# Designing a nanobody against a phage tail fibre protein

The target is a phage tail fibre protein N-terminal domain-containing protein, possibly just one domain of it.

Target sequence: MSVEKNKNVIITKKAREKLVKARAGAIQLPKIAGMAFGNGGVEADGTVKPPIDTQNGLTNELFRKEVDGYSFPADTTCRYECTLAENELVGEEISEIGLYDEEGDIVCIKTFMRKGKDDDVEQTYTLDDIF

Starting nanobody, numbered sequentially rather than by an antibody scheme: QVQLVESGGGLVQAGGSLRLSCAASGSIFRIYNMGWYRQAPGKQREVVATSNIYGETNYADSVKGRFTISRDNDKNTVDLQMNNLKPEDTADYYCRALVLEEGKYFGFYWGQGTQVTVSS

Computed backbone of the complex, before any changes:
């Protein structure tokens, strides 16, 4: 029985390439460094746009910053957290996030309904790296 | 330090074409993403087209089929070919890049902008 997948979450093609190379011993797998944020995760009518399986980047990346930390909510799941400060992405409608590694490559992408960012609030996002 | 410089703006009749260019210079290890944004008077800045290091491109719905973004990684440039221009394309056009600087620092940079005016 396979794990149920969210159609709005993918592991990027670049990340899958790195994983197979790392298992073969051809490279060291780069660590996750941060989270990227964008507003291209929805169609013009607001419908959430599932990422394409071969996609390597966000549709429209607006911002990136280092993750605050990580945790392991399950044996094969690493959860990363990243908080947008009050002054970050003010006035933007966020609809896509991704994790990026130390080489700058996006390793996974999640799309979702627009979430507005106000100027006097922090917003905390999580994204799970699941195997 | 990274600098982006736009060129190619101007006045053009509706139905005409323009080609914008943006050149990046400075302490650049790698440019991850380059793109074009525009801002019409009284409006918020909006994405027009983007091109990432993998050759993936994205366009605003309003410009699909008319605009083409292209990137030259050897020259660190990104161009926007704008065809079949309409009065609603009138705006200041800005280049934006996500740059990995020497020493693994990521930064977003903007150009100063170039004005495009489309008359009917």
């Amino acid at each position: 029985m396979s794990v149920e997948k969210n159609k709005n979450v993918i592991i990027t093609k670049k990340a899958r390439e790195k994983l197979v190379k790392a298992r073969a011993g051809a490279i060291q797998l780069p660590k996750i460094a941060g989270m990227a944020f964008g507003n291209g995760g929805v169609e013009a009518d607001g419908t959430v746009k599932p990422p394409i399986d071969t996609q390597n980047g966000l549709t429209n990346e607006l911002f990136r910053k280092e993750v605050d930390g990580y945790s392991f909510p399950a044996d094969t799941t690493c959860r990363y957290e990243c908080t947008l400060a009050e002054n970050e992405l003010v006035g933007e409608e966020i609809s896509e996030i991704g994790l990026y590694d130390e080489e700058g490559d996006i390793v996974c992408i999640k799309t979702f309904m627009r979430k507005g960012k106000d100027d006097d609030v922090e917003q905390t996002y999580t994204l799970d790296d699941i195997f | 330090q990274v600098q982006l410089v736009e060129s190619g703006g101007g006045l053009v009749q509706a139905g005409g074409s323009l080609r914008l260019s943006c050149a990046a210079s400075g302490s650049i290890f790698r440019i991850y993403n380059m793109g074009w944004y525009r801002q019409a008077p009284g409006k918020q800045r909006e994405v027009v087209a983007t091109s990432n290091i993998y050759g993936e491109t994205n366009y605003a719905d309003s410009v699909k089929g008319r605009f083409t973004i292209s990137r030259d990684n050897d020259k660190n440039t990104v161009d926007l070919q704008m065809n079949n221009l309409k009065p609603e394309d009138t705006a200041d056009y800005y280049c934006r890049a996500l740059v990995l600087e020497e020493g693994k620092y990521f930064g977003f940079y903007w150009g100063q902008g170039t004005q495009v005016t489309v008359s009917s």

All structures and changes in binding described here come from computer prediction, not laboratory measurement.

## Across the three binding loops

What happens when the binder takes Y to N at position 32, in CDR1, and F to Y at position 108, in CDR3? The starting design has no reliable pose, so neither old residue has known contacts.

Result: The variant underperforms in silico. It too lacks a reliable pose, and the starting design remains the current lead.

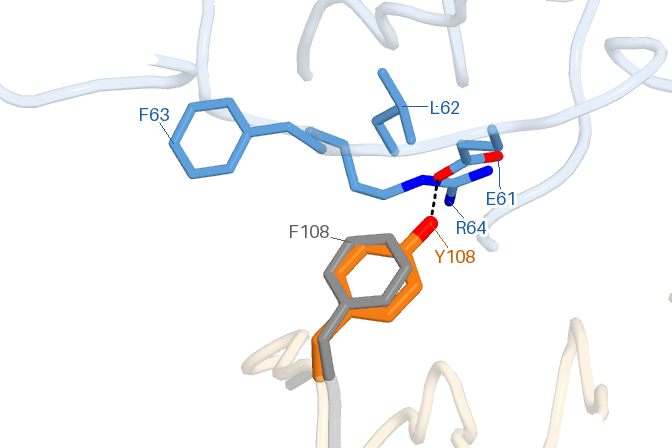
F to Y at binder position 108 near target E61, L62, F63 and R64, with the old side chain gray, the new one orange and target residues blue. Only one of the repeated predictions is pictured each time, with dashes for its possible hydrogen bonds; a bond that most other predictions lack is treated as absent in the text.

How does R to W at position 96 fare, trading a positive charge in CDR3 for a large aromatic ring?

Result: It is inferior by the score. Neither residue can be placed with confidence, so contacts offer no explanation.

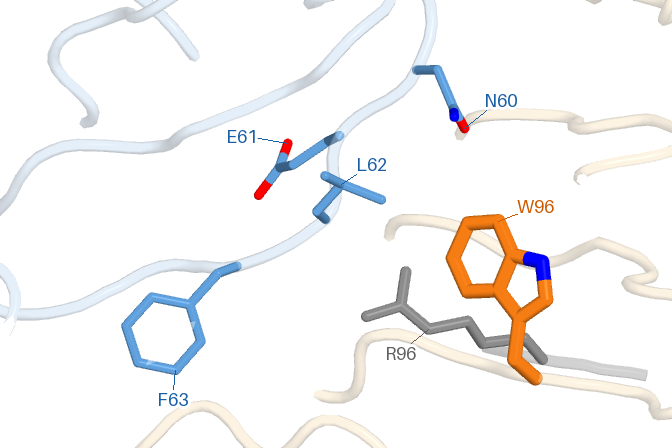
R to W at binder position 96, with target N60 through F63.

What does Y to N at position 32 do alone, swapping the ring for a small amide?

Result: It comes out behind in the prediction, again without a dependable pose. In this background, tyrosine is preferred.

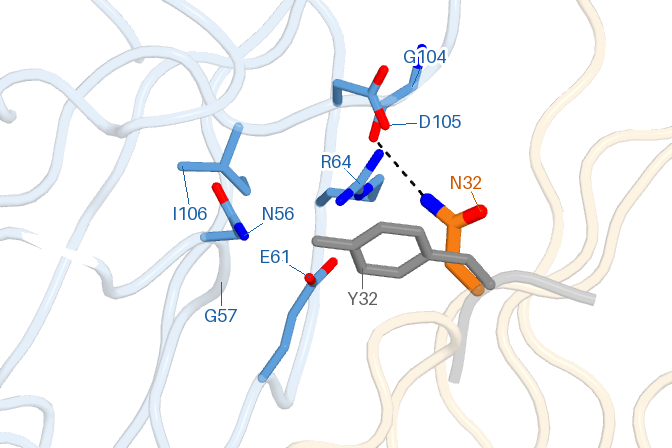
Y to N at binder position 32, with target residues including E61, R64 and D105.

What about N to I at position 58, which makes a polar CDR2 site hydrophobic?

Result: The replacement is predicted to destabilize the complex. Isoleucine's side chain cannot form hydrogen bonds, but the pose is too uncertain to blame that.

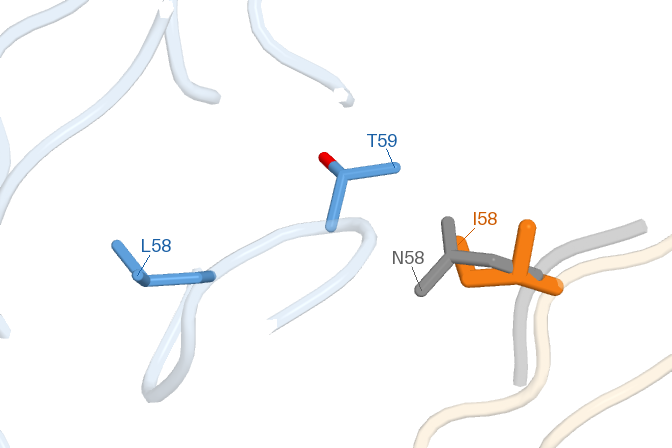
N to I at binder position 58, with target L58 and T59.

Suppose Y to N at position 32 and F to Y at position 108 are joined by E to D at position 56, shortening an acidic CDR2 side chain?

Result: The trio underperforms in silico and remains unplaced. The aspartate's own effect cannot be separated.

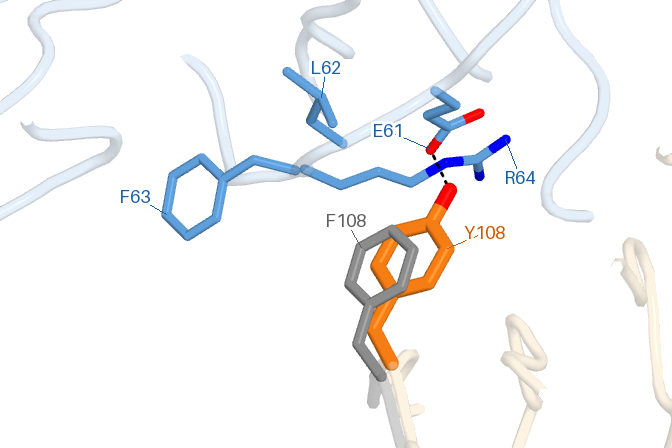
F to Y at binder position 108, with target E61 through R64.

What follows from altering an aromatic in each loop: Y to P at position 32, Y to F at position 54 and F to A at position 106?

Result: By the score, this variant is inferior. With no settled pose, no single replacement can be held responsible.

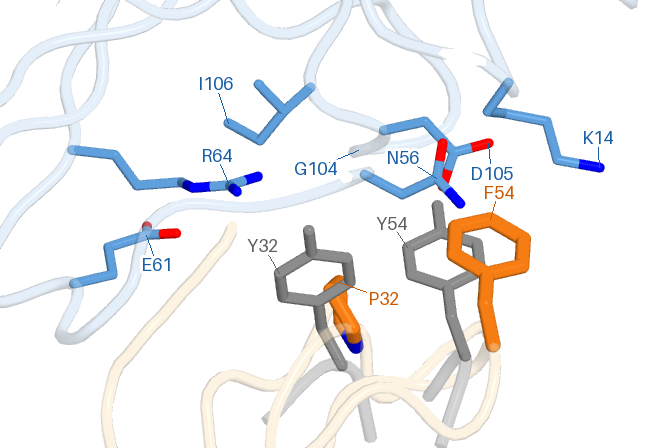
Y to F at binder position 54 and Y to P at 32, with target residues including K14, N56 and D105.

How does CDR3 respond to L to K at position 98 and F to S at position 108, both exchanging hydrophobic side chains for polar ones?

Result: The pair comes out behind in the prediction, with no trustworthy contacts to say why.

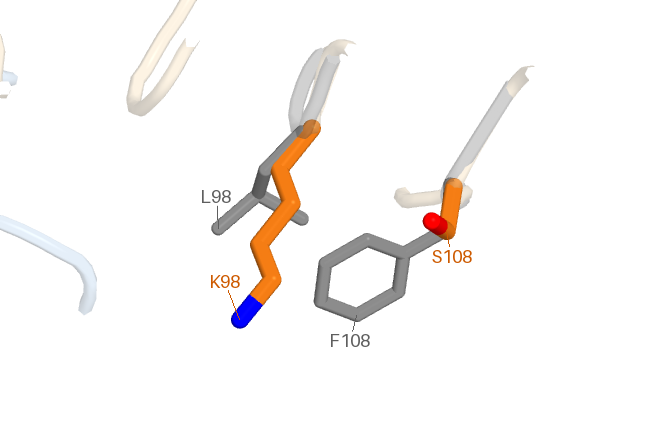
F to S at binder position 108 and L to K at 98, overlaid, with no target residue near enough to draw.

What if the CDR2 side chain is removed altogether, with N to G at position 58?

Result: Glycine is predicted to destabilize the complex, and the pose stays uncertain. Asparagine is preferred to both alternatives, so the starting design is still the current lead.

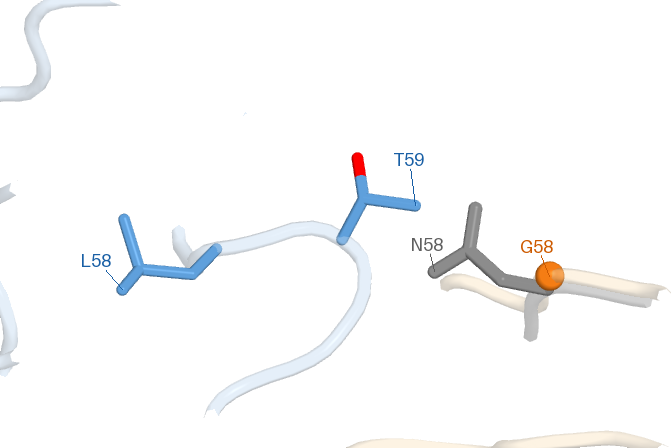
N to G at binder position 58, with target L58 and T59.

## CDR3 and CDR1

What does F to H at position 108 do, putting a smaller, more polar ring where phenylalanine has no assignable contacts?

Result: The variant outperforms in silico and becomes the current lead. A credible pose appears, with binder H108 just grazing the target's L62. So light a contact suggests that losing phenylalanine matters more than anything histidine adds.

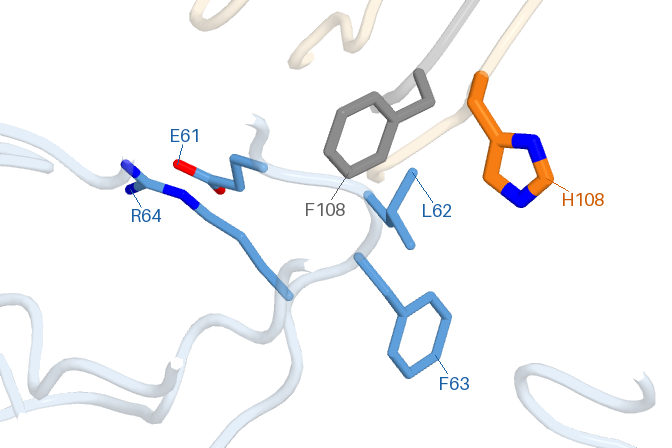
F to H at binder position 108, with target E61 through R64.

How do F to S at position 29, Y to K at position 105 and F to W at position 106 fare together? Binder F29 and Y105 make no lasting target contact, while F106 rests against the target's R64 and Y100.

Result: This variant is superior by the score, and all three replacements carry forward. S29 and K105 stay clear of the target, and W106 keeps the same partners. Binder L98 gains packing on target R64, and binder H108 on target F63, while binder R30 loses a hydrogen bond to the target's E103 backbone. Tryptophan's broader ring may suit the arginine, though its contribution is not isolated.

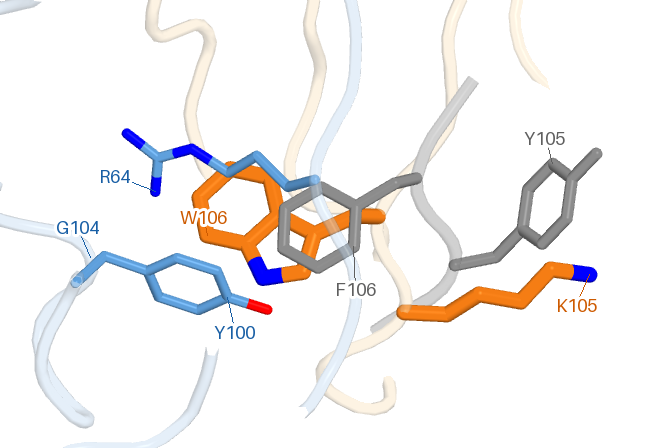
F to W at binder position 106 and Y to K at 105, with target R64, Y100 and G104.

What comes of Y to N at position 32, N to D at position 33 and E to T at position 101? Binder Y32 hydrogen-bonds to the target's E103 backbone and lies against its G104. Binder N33 brushes target E61, and binder E101 has no steady partner.

Result: The combination is predicted to destabilize the complex and is dropped. The pose shifts: N32 keeps the backbone bond and adds one to target D105, while D33 and T101 hold no contact. Binder R96 and W106 gain backbone bonds, but binder Y37 loses target N60, and binder Y54 and E56 lose target N56. Those losses may outweigh the gains.

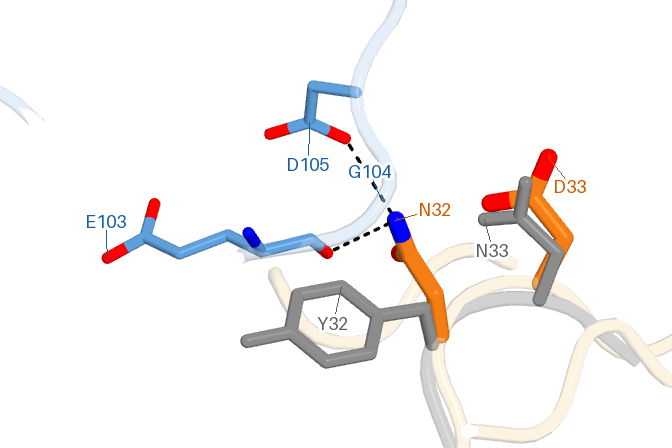
Y to N at binder position 32 and N to D at 33, overlaid, with target E103, G104 and D105.

What about H to G at position 108, removing a ring that packs against the target's F63?

Result: Glycine comes out ahead in the prediction and joins the current lead. It makes no steady contact itself, but binder N33 now packs on target E61, and binder N52 and Y54 hydrogen-bond to the backbones of target L58 and I106, respectively. Less bulk here probably lets the rest of the binder settle. The earlier serine is no fair test of this, since it came with lysine at 98.

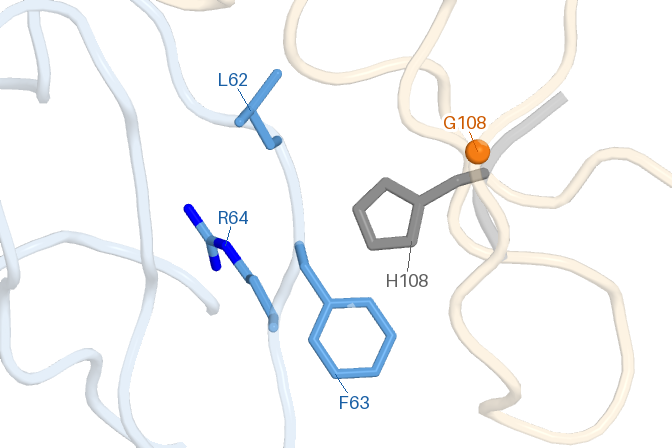
H to G at binder position 108, with target L62, F63 and R64.

## CDR2 and its neighbouring loops

What is the effect of Y to W at position 32, E to R at position 56 and L to V at position 98? Binder Y32 now leans on target R64. Binder E56 packs on target Q55 and N56 and hydrogen-bonds to the backbone at N56 and G57. Binder L98 covers target E61, L62 and F63.

Result: The variant is far inferior by the score, and no reliable pose survives. Reversing the charge at 56 plausibly breaks the backbone bonds, and valine may be too short at 98, but the causes cannot be separated.

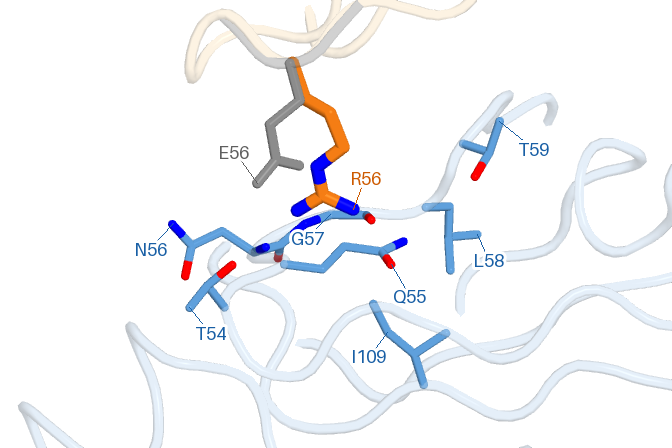
E to R at binder position 56, overlaid, with target residues including Q55, N56 and G57.

How does the current lead respond to Y to N at position 32 with E to T at position 101? Binder Y32 packs on target R64, while binder E101 has no regular contact.

Result: The pair outperforms in silico and is kept. N32 only skims target E61 and R64, T101 remains free, and binder Y54 gains packing on the target's helical K14. The earlier variant containing this pair also had D33 and H108, so context seems to matter. Neither replacement can take sole credit.

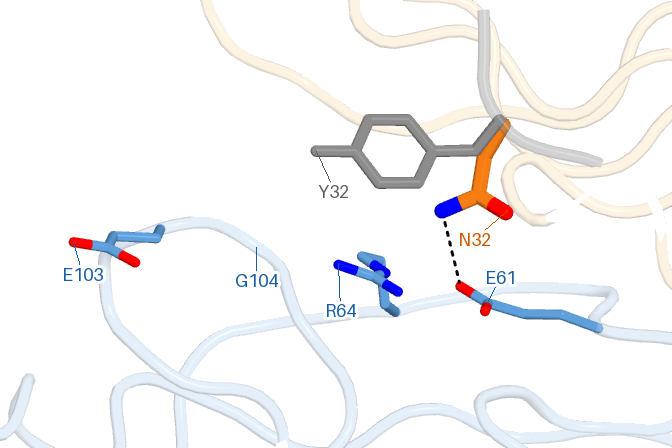
Y to N at binder position 32, with target E61, R64, E103 and G104.

What happens with N to W at position 52, where the binder's asparagine hydrogen-bonds to the backbone of target L58?

Result: Tryptophan is predicted to destabilize the complex severely, leaving no dependable pose, and is discarded. The large ring probably cannot fit where the small amide reaches the target's main chain.

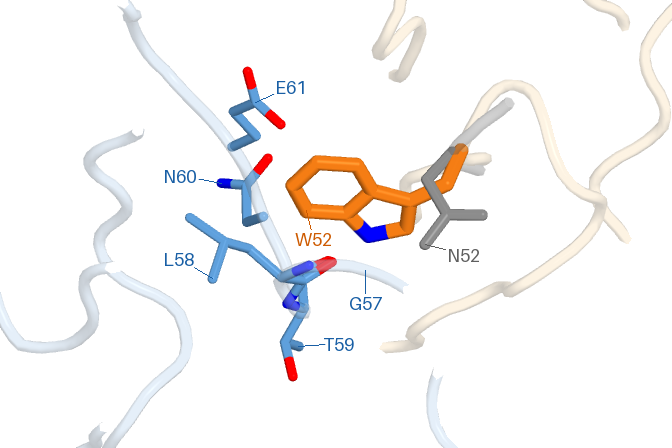
N to W at binder position 52, overlaid, with target G57 through E61.

What of N to D at position 33 with G to S at position 103? Binder N33 hydrogen-bonds to target N60 and the E61 backbone, and packs on E61. Binder G103 has no persistent contact.

Result: The prediction is essentially level, and the current lead stands. D33 keeps the E61 contacts but loses the N60 bond and sets its negative charge beside the glutamate, while S103 stays out of contact. The contacts do not explain why this costs so little.

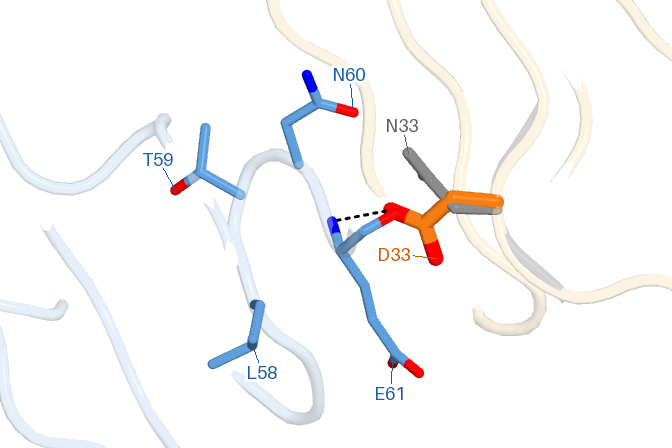
N to D at binder position 33, with target L58 through E61.

## The whole interface

The best design carries S29, N32, T101, K105, W106 and G108. It is far superior to the start by the score, with a confidently modelled interface.

Final sequence: QVQLVESGGGLVQAGGSLRLSCAASGSISRINNMGWYRQAPGKQREVVATSNIYGETNYADSVKGRFTISRDNDKNTVDLQMNNLKPEDTADYYCRALVLTEGKKWGGYWGQGTQVTVSS

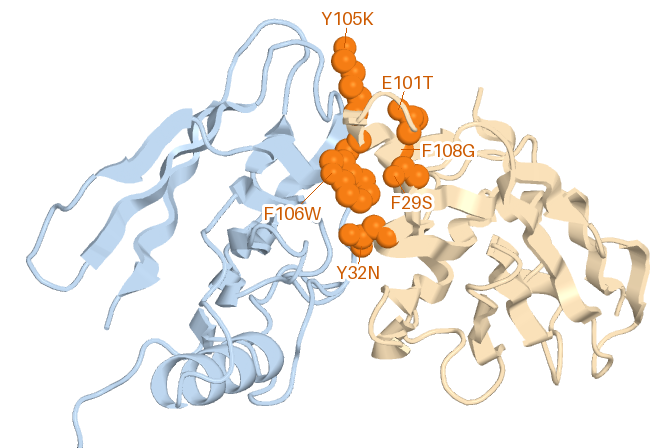
The final complex, target pale blue and binder pale orange, with side chains that differ from the start as orange spheres.

The predictions favor polar side chains along the target's loop from Q55 to E61, especially ones that bond to its backbone. Binder E56 engages the main chain at target N56 and G57, N52 at L58, T50 at T59 and N33 at E61. Binder N33 and framework Y37 also hydrogen-bond to target N60, and binder N58 to target K49. Binder Y54 combines a ring that packs on target K14, N56 and G57 with hydrogen bonds to target D105 and the I106 backbone.

Along the target's strand from L62 to R64, the predictions favor larger packing residues: binder R96, which also bonds to the L62 backbone, L98 across target E61 to F63, and an aromatic at 106 against target R64. Beside them, binder position 108 does best as glycine, and the preference at 32 appears to depend on its surroundings.

The predictions disfavor tryptophan at binder position 52, large rings at 108 and, on weaker evidence, tryptophan at 96 and isoleucine or glycine at 58. Changing E56 or L98 looks risky, although both were tested only alongside other replacements.